# A minibinder against an HTH gntR-type domain-containing protein from Micromonosporaceae

Target sequence: MYVRSNLRPMTNPLSAVPLYQQLADLLAGQIERGELRPGQLLPSELHLQQTYDVSRGTVRMAMRVLRERGLITTIQARGSFVAER

Starting binder: PIPFDPEAFERFKERRRERKVRNAIQLLRQLAEALESGASGERIAHILQNIKDQLDYILMPSPKEVLRQFLDEVAQQ

Modelled complex:
């Protein structure tokens, strides 16, 4: 029996939208709704891969999109955090 | 503590592989259609990125990642 969290807000590899953009949009939505709060540590790359069943490369590209949008900040060796306001 | 079950791990790897291969086959059909219709290079690149994502375990295998996914699944049961 699979955990429910992976089946509701899911990526679709067969969509015309690339997986990295789908993941970025999902995480951006969580940030915008306050489900991920400013200063909060984002899930690790591995947990994101597991949660959304995407490759490491897809996660890294999605994180780049979020950084370019100013929604997260990455601190080497510490991880990625929701940007402060 | 649940002991490691190598046969369950092999079955998990098989199911994951089958799912990824099935998705990649569907994406290959989408790619063929996009090429026939003269789709933009951007659209073609996006399809290729999704194919690469689904076939990542063959192209750039990460046994530690797959094992961690399996152990997380077992721990949630």
């Amino acid at each position: 029996m699979y955990v429910r969290s992976n089946l509701r807000p899911m990526t679709n590899p067969l969509s015309a939208v690339p997986l990295y953009q789908q993941l970025a949009d999902l995480l951006a939505g969580q940030i915008e709704r306050g489900e991920l709060r400013p200063g909060q540590l984002l899930p690790s790359e591995l947990h994101l891969q597991q949660t959304y069943d995407v490759s490491r490369g897809t996660v890294r590209m999605a994180m780049r999109v979020l950084r370019e949008r100013g929604l997260i900040t990455t601190i080497q060796a510490r991880g990625s955090f929701v940007a402060e306001r | 503590p649940i002991p490691f079950d190598p046969e369950a791990f092999e079955r998990f790897k098989e199911r994951r592989r089958e799912r990824k291969v099935r998705n990649a086959i569907q994406l290959l059909r989408q790619l063929a259609e996009a090429l026939e219709s003269g789709a933009s290079g951007e659209r073609i690149a996006h399809i290729l990125q999704n194919i690469k994502d689904q076939l990542d375990y063959i192209l750039m295998p990460s046994p530690k990642e797959v094992l961690r996914q399996f152990l997380d699944e077992v721990a949630q049961q």

All structures and binding effects described here were computed, and experiments might show otherwise.

## Helix 2 and its flanking helices

The first mutant changed the binder's Q to K at position 49 and Q to A at position 54, and was predicted to bind worse than the starting design. On helix 2, binder Q49 had rested against target M61, and Q54 against target P13. The mutant could not be placed reliably on the target, so the starting design remained the template, the best design so far and the basis for the next mutant.

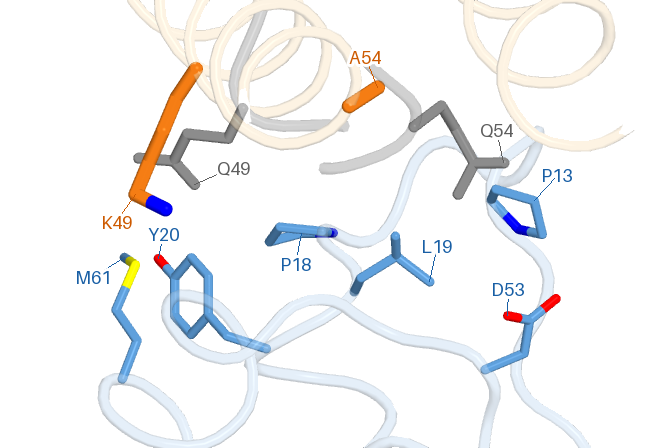
Q to K at position 49 and Q to A at position 54, overlaid on the template's pose, with old side chains gray, new ones orange and target residues, including P13 and M61, blue. Throughout, dashed lines are the polar contacts of just the one model drawn; the text counts only contacts that most of the models share.

With L to Q at position 27 and D to P at position 56, predicted binding went down. Binder L27 had touched target L14, and D56 had touched target S55. No dependable complex emerged. Lost hydrophobic contact or a proline disturbing helix 2 could have been responsible.

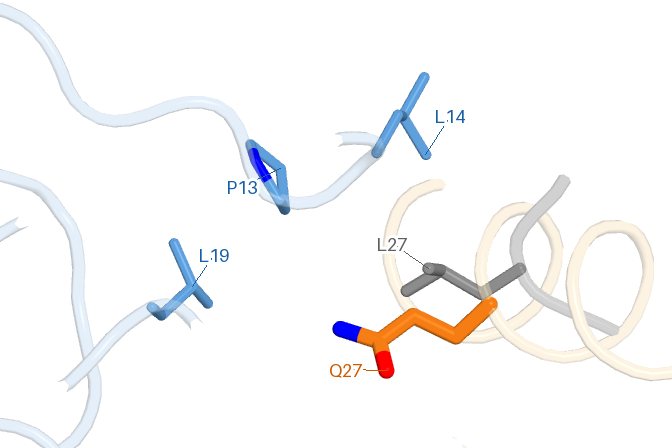
L to Q at position 27, overlaid on the template's pose near target P13, L14 and L19.

The computed effect of R to L at position 15 and E to R at position 73 was to weaken binding. Neither original residue had a stable partner on the target, and the mutant's placement was uncertain, so the contacts offered no explanation.

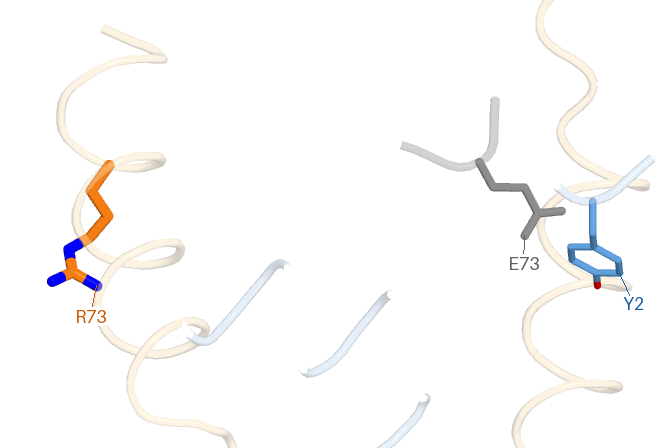
E to R at position 73, overlaid on the template's pose near target Y2.

When K to N at position 20 and N to A at position 50 were introduced, the modelled complex was weaker, with no well-defined arrangement. Binder K20 had formed a salt bridge with target D53 and hydrogen-bonded to its backbone, while N50 had bonded to the backbone of target P13 and L19. Asparagine lacks lysine's charge and alanine lacks an amide, so either mutation could have mattered.

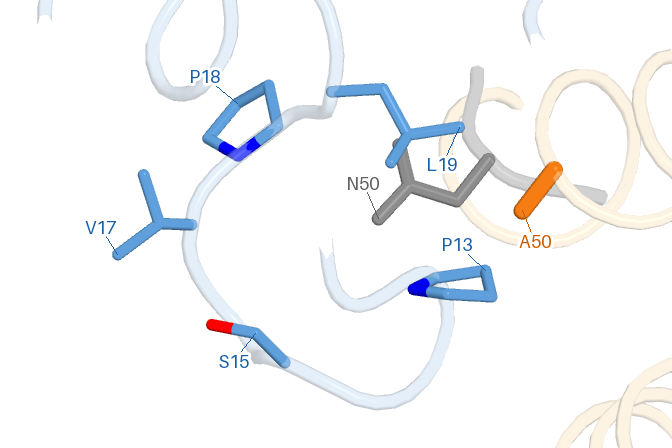
N to A at position 50, beside target P13, S15, V17, P18 and L19.

Against the template, Q to Y at position 49 with N to I at position 50 ranked worse in predicted binding. The new contacts were unresolved. Isoleucine could not supply N50's hydrogen bonds to the target backbone, though a tyrosine near target M61 may also have contributed.

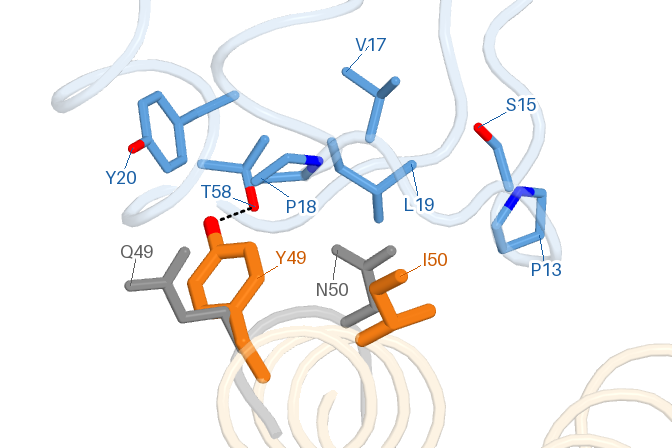
N to I at position 50 and Q to Y at position 49, near target P13, L19 and Y20.

Q to F at position 49 with D to N at position 53 probably impaired binding, according to the prediction. Binder Q49 had met target M61, while binder D53 had lain against target L19, V54 and S55 and hydrogen-bonded to S55 and T58. No trustworthy structure resulted, and neither mutation could be singled out.

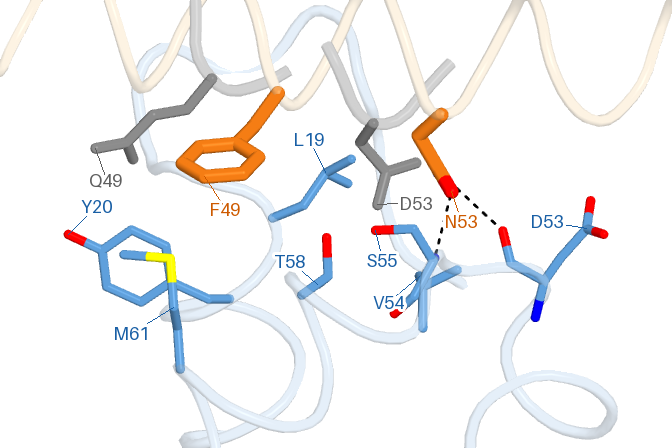
D to N at position 53 and Q to F at position 49, near target S55, T58 and M61.

## The target surface from L46 to S55

Given R to K at position 43 and R to L at position 68, the binder was predicted to bind better. K43 gave up arginine's contacts with target A16, L68 kept the contact with target L46, and binder R16 gained a salt bridge to target D53. Leucine plausibly suited the nonpolar L46 better than arginine had, although its effect was not isolated. Both mutations entered the template.

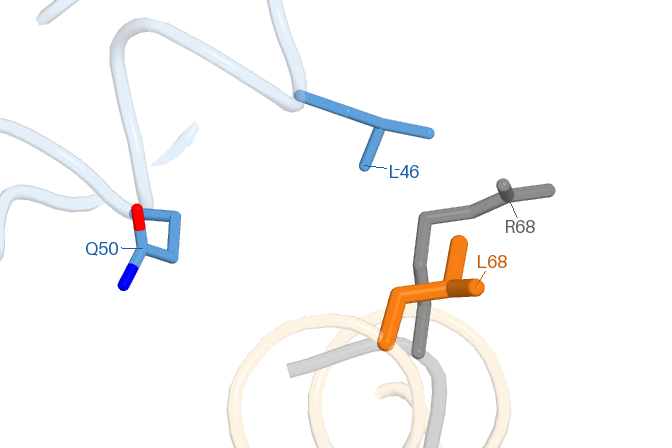
R to L at position 68, beside target L46 and Q50.

When Y to Q at position 57 was applied, predicted binding rose sharply. The tyrosine had made no lasting contact, whereas glutamine hydrogen-bonded to the backbone of target D53 and settled against V54 and S55. A slim, flexible amide apparently fitted this loop better than a ring.

Elsewhere, binder L68 reached target Q50 and Q69 bonded to target D53, while K20 lost its bond to that residue's backbone and E65 left target L46. This mutant became the template.

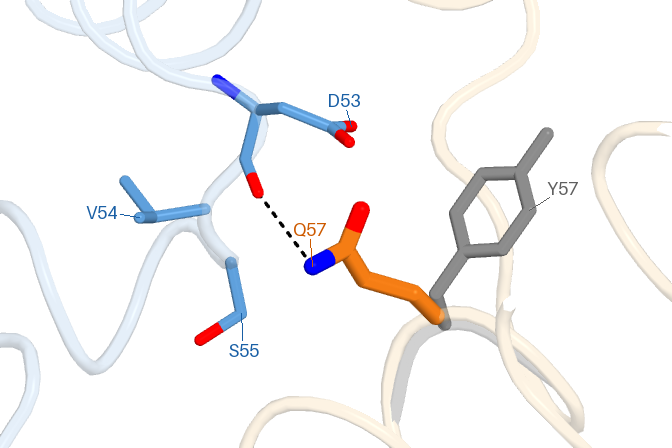
Y to Q at position 57, beside target D53, V54 and S55.

The effect of K to R at position 20 and Q to I at position 57 was to weaken predicted binding greatly, leaving no reliable binding mode. Arginine retained the charge that K20 had offered target D53, but isoleucine could not reproduce Q57's hydrogen bond to the target backbone. Position 57 was therefore the likelier cause, though untested alone.

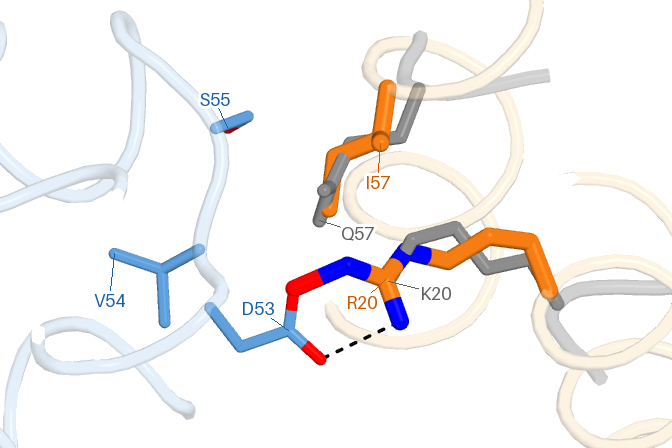
Q to I at position 57 and K to R at position 20, near target D53, V54 and S55.

When K to R at position 64 was introduced, the modelled complex was about as tight as before. Both long, basic side chains leaned on target L46, and a new contact between binder Q69 and target Y2 brought no evident benefit. The template kept K64.

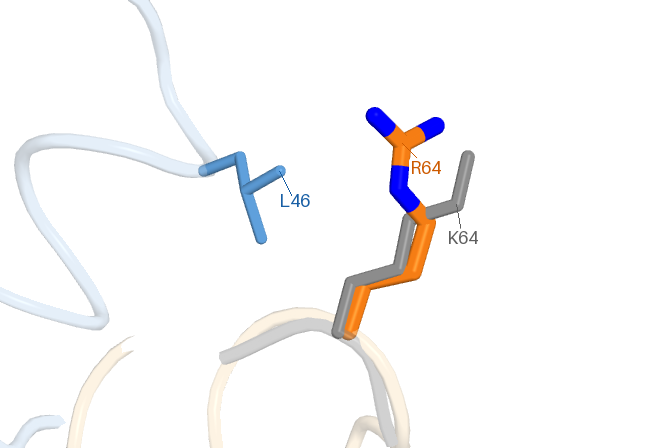
K to R at position 64, beside target L46.

Compared with the template, Q to F at position 49 with E to Q at position 65 ranked better in predicted binding. F49 lay against target Y20 and M61, as the glutamine had. Binder E65 had touched target Q49 and Q50, with its negative charge close to target D53. Neutral Q65 instead hydrogen-bonded to target Q49 and to the backbone of Q49 and V54.

Relief of repulsion, the new bonds or aromatic packing may have outweighed the loss of binder D53's packing against target S55. Both mutations were carried forward.

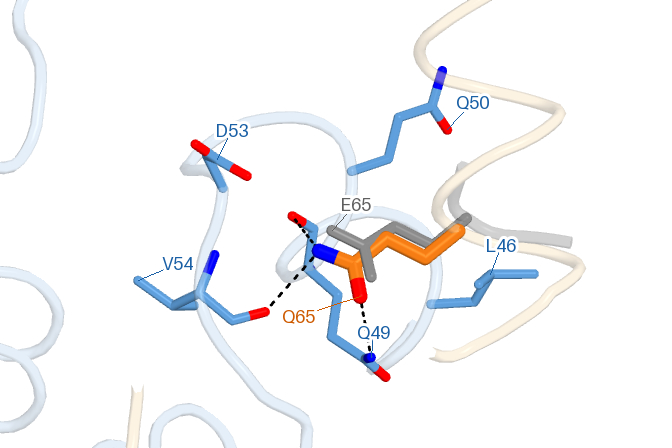
E to Q at position 65, among target Q49, Q50, D53 and V54.

## Target L14 and the site around S55 and T58

L to D at position 27 was predicted to impair binding severely. Binder L27 had sat against target L14, and the mutant found no convincing position on the target. A short, charged side chain was presumably costly to bury against a leucine.

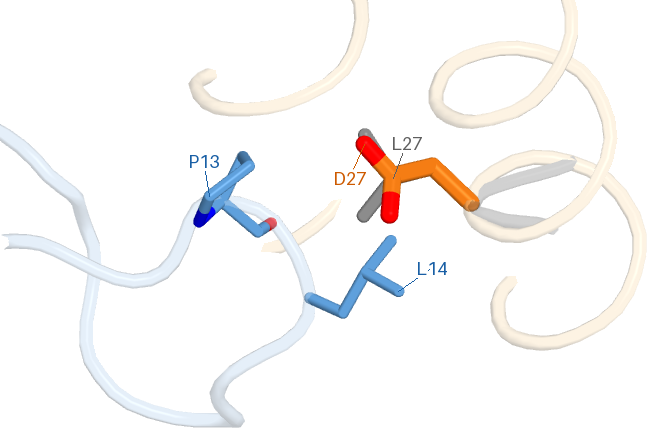
L to D at position 27, overlaid on the template's pose near target P13 and L14.

Given F to A at position 49 and D to N at position 53, the binder was expected to bind worse. A49 still touched target Y20 but no longer reached M61. N53 preserved the aspartate's contacts, yet binder N50 and Q57 lost their bonds to the backbone of target V17 and D53, respectively, and Q54 left target P13. Either mutation might have loosened the seating of helix 2.

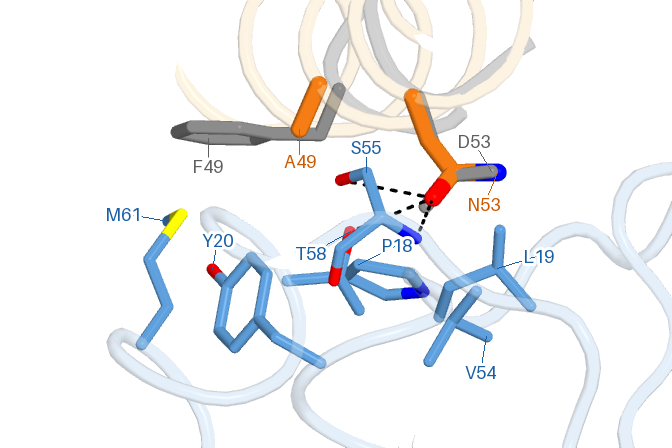
D to N at position 53 and F to A at position 49, near target Y20, S55, T58 and M61.

With D to A at position 53 alone, predicted binding fell steeply. Alanine lost the hydrogen bonds to target S55 and T58 and only grazed L19 and T58, while binder N50 stopped packing against L19. This suggested that the aspartate was a polar anchor for helix 2.

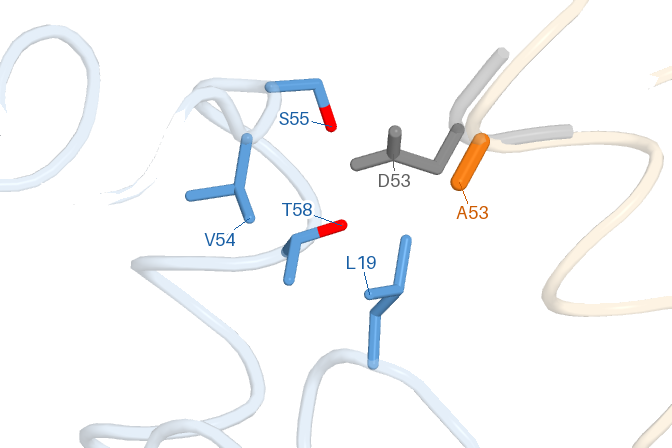
D to A at position 53, beside target L19, V54, S55 and T58.

## Polar contacts across the interface

The combination of Q to M at position 26 and Q to L at position 65 left computed binding much as it was. M26 maintained the contact with target L14, and L65 traded glutamine's hydrogen bonds for packing against target L46, Q49 and Q50. Avoiding negative charge at position 65 may thus have mattered more than those bonds. The template was unchanged.

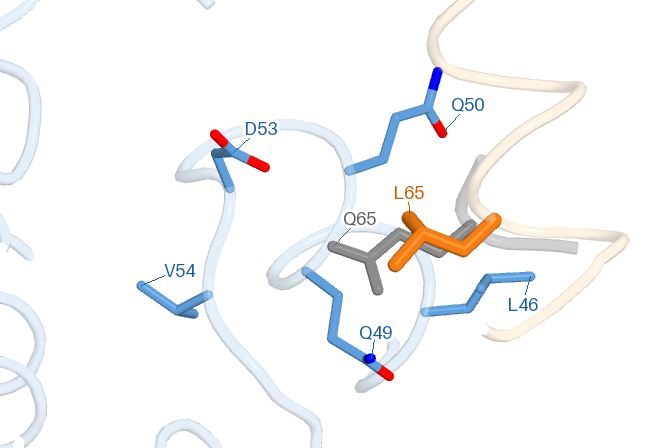
Q to L at position 65, among target L46, Q49 and Q50.

When D to N at position 53 and Q to F at position 69 were introduced, the modelled complex was far weaker. N53 still bonded to the side chains of target S55 and T58, but not to the S55 backbone. F69 touched target Q50 and D53 without glutamine's hydrogen bonds to them. Binder Q57 and D72 also lost hydrogen bonds, and Q54 left target P13. Both mutations may have eroded the polar network.

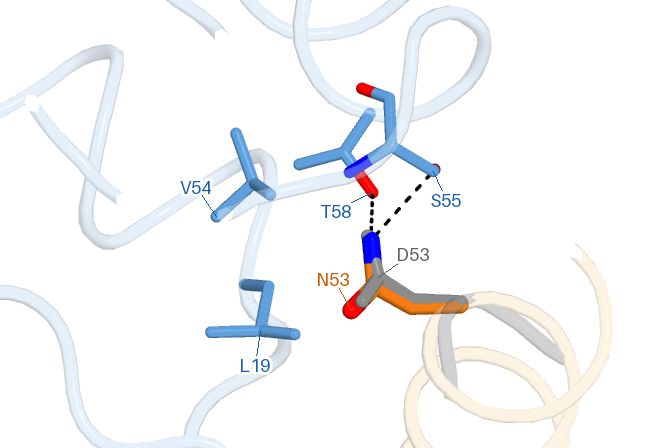
D to N at position 53, beside target L19, V54, S55 and T58.

Relative to the template, D to S at position 53 with S to W at position 62 ranked far worse in predicted binding. S53 kept only the bond to target T58, and binder D72 lost its bond to target Q50. Loop position 62 merely brushed target L46 and Q49 with either side chain, making serine's short reach and missing charge at position 53 the likelier cause.

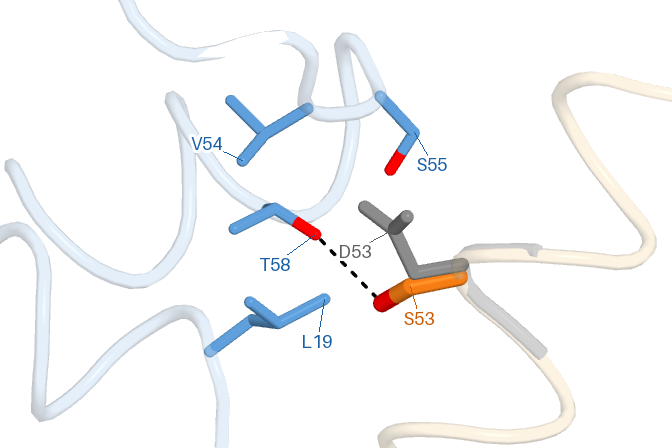
D to S at position 53, beside target L19, V54, S55 and T58.

Q to M at position 30 with H to F at position 46 made little difference to predicted binding. M30 exchanged a hydrogen bond to the backbone of target L14 for packing against L14 and S15, and either ring at position 46 rested on target P18. Neither mutation was retained.

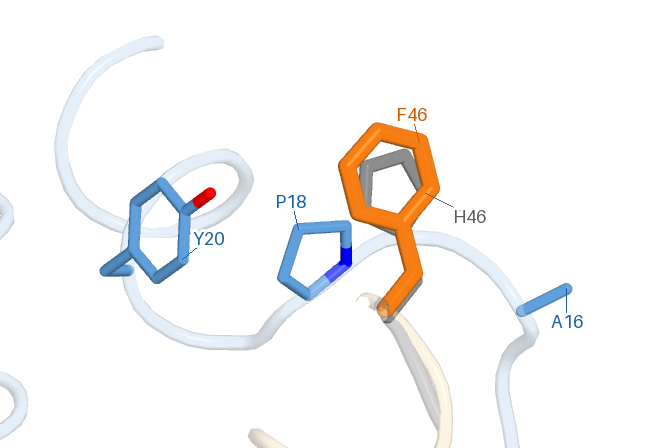
H to F at position 46, beside target A16, P18 and Y20.

## The whole interface

The best design carried R to K at position 43, Q to F at position 49, Y to Q at position 57, E to Q at position 65 and R to L at position 68. It was predicted to bind far better than the starting design, through a confidently modelled interface.

Final binder: PIPFDPEAFERFKERRRERKVRNAIQLLRQLAEALESGASGEKIAHILFNIKDQLDQILMPSPKQVLLQFLDEVAQQ

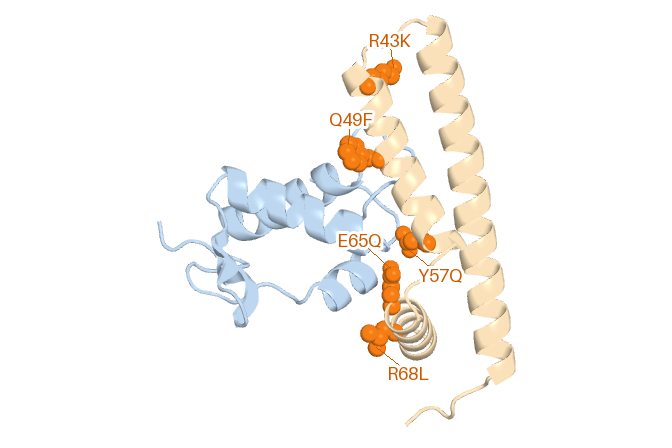
The final complex, with the target pale blue, the binder pale orange and side chains that differ from the start as orange spheres.

The predictions favored a helix 2 that hydrogen-bonded to the target's loops: aspartate at binder position 53 for target S55 and nearby T58, glutamine at 57 for the backbone of target D53, and probably asparagine at 50 for the backbone from P13 to L19. They also favored leucine at binder position 27 against target L14. Paired mutations lent weaker support to phenylalanine at 49 against target Y20 and M61, leucine at 68 against target L46, and a neutral residue at 65.

Target D53 was met by binder R16, R19, K20 and Q69, a basic and polar surrounding in which an acid at 65 seemed best avoided. Binder positions 26, 30, 46 and 64 tolerated the substitutions tried. The clearest predicted penalties from single mutations came from placing an acid at position 27 and cutting back the aspartate at position 53.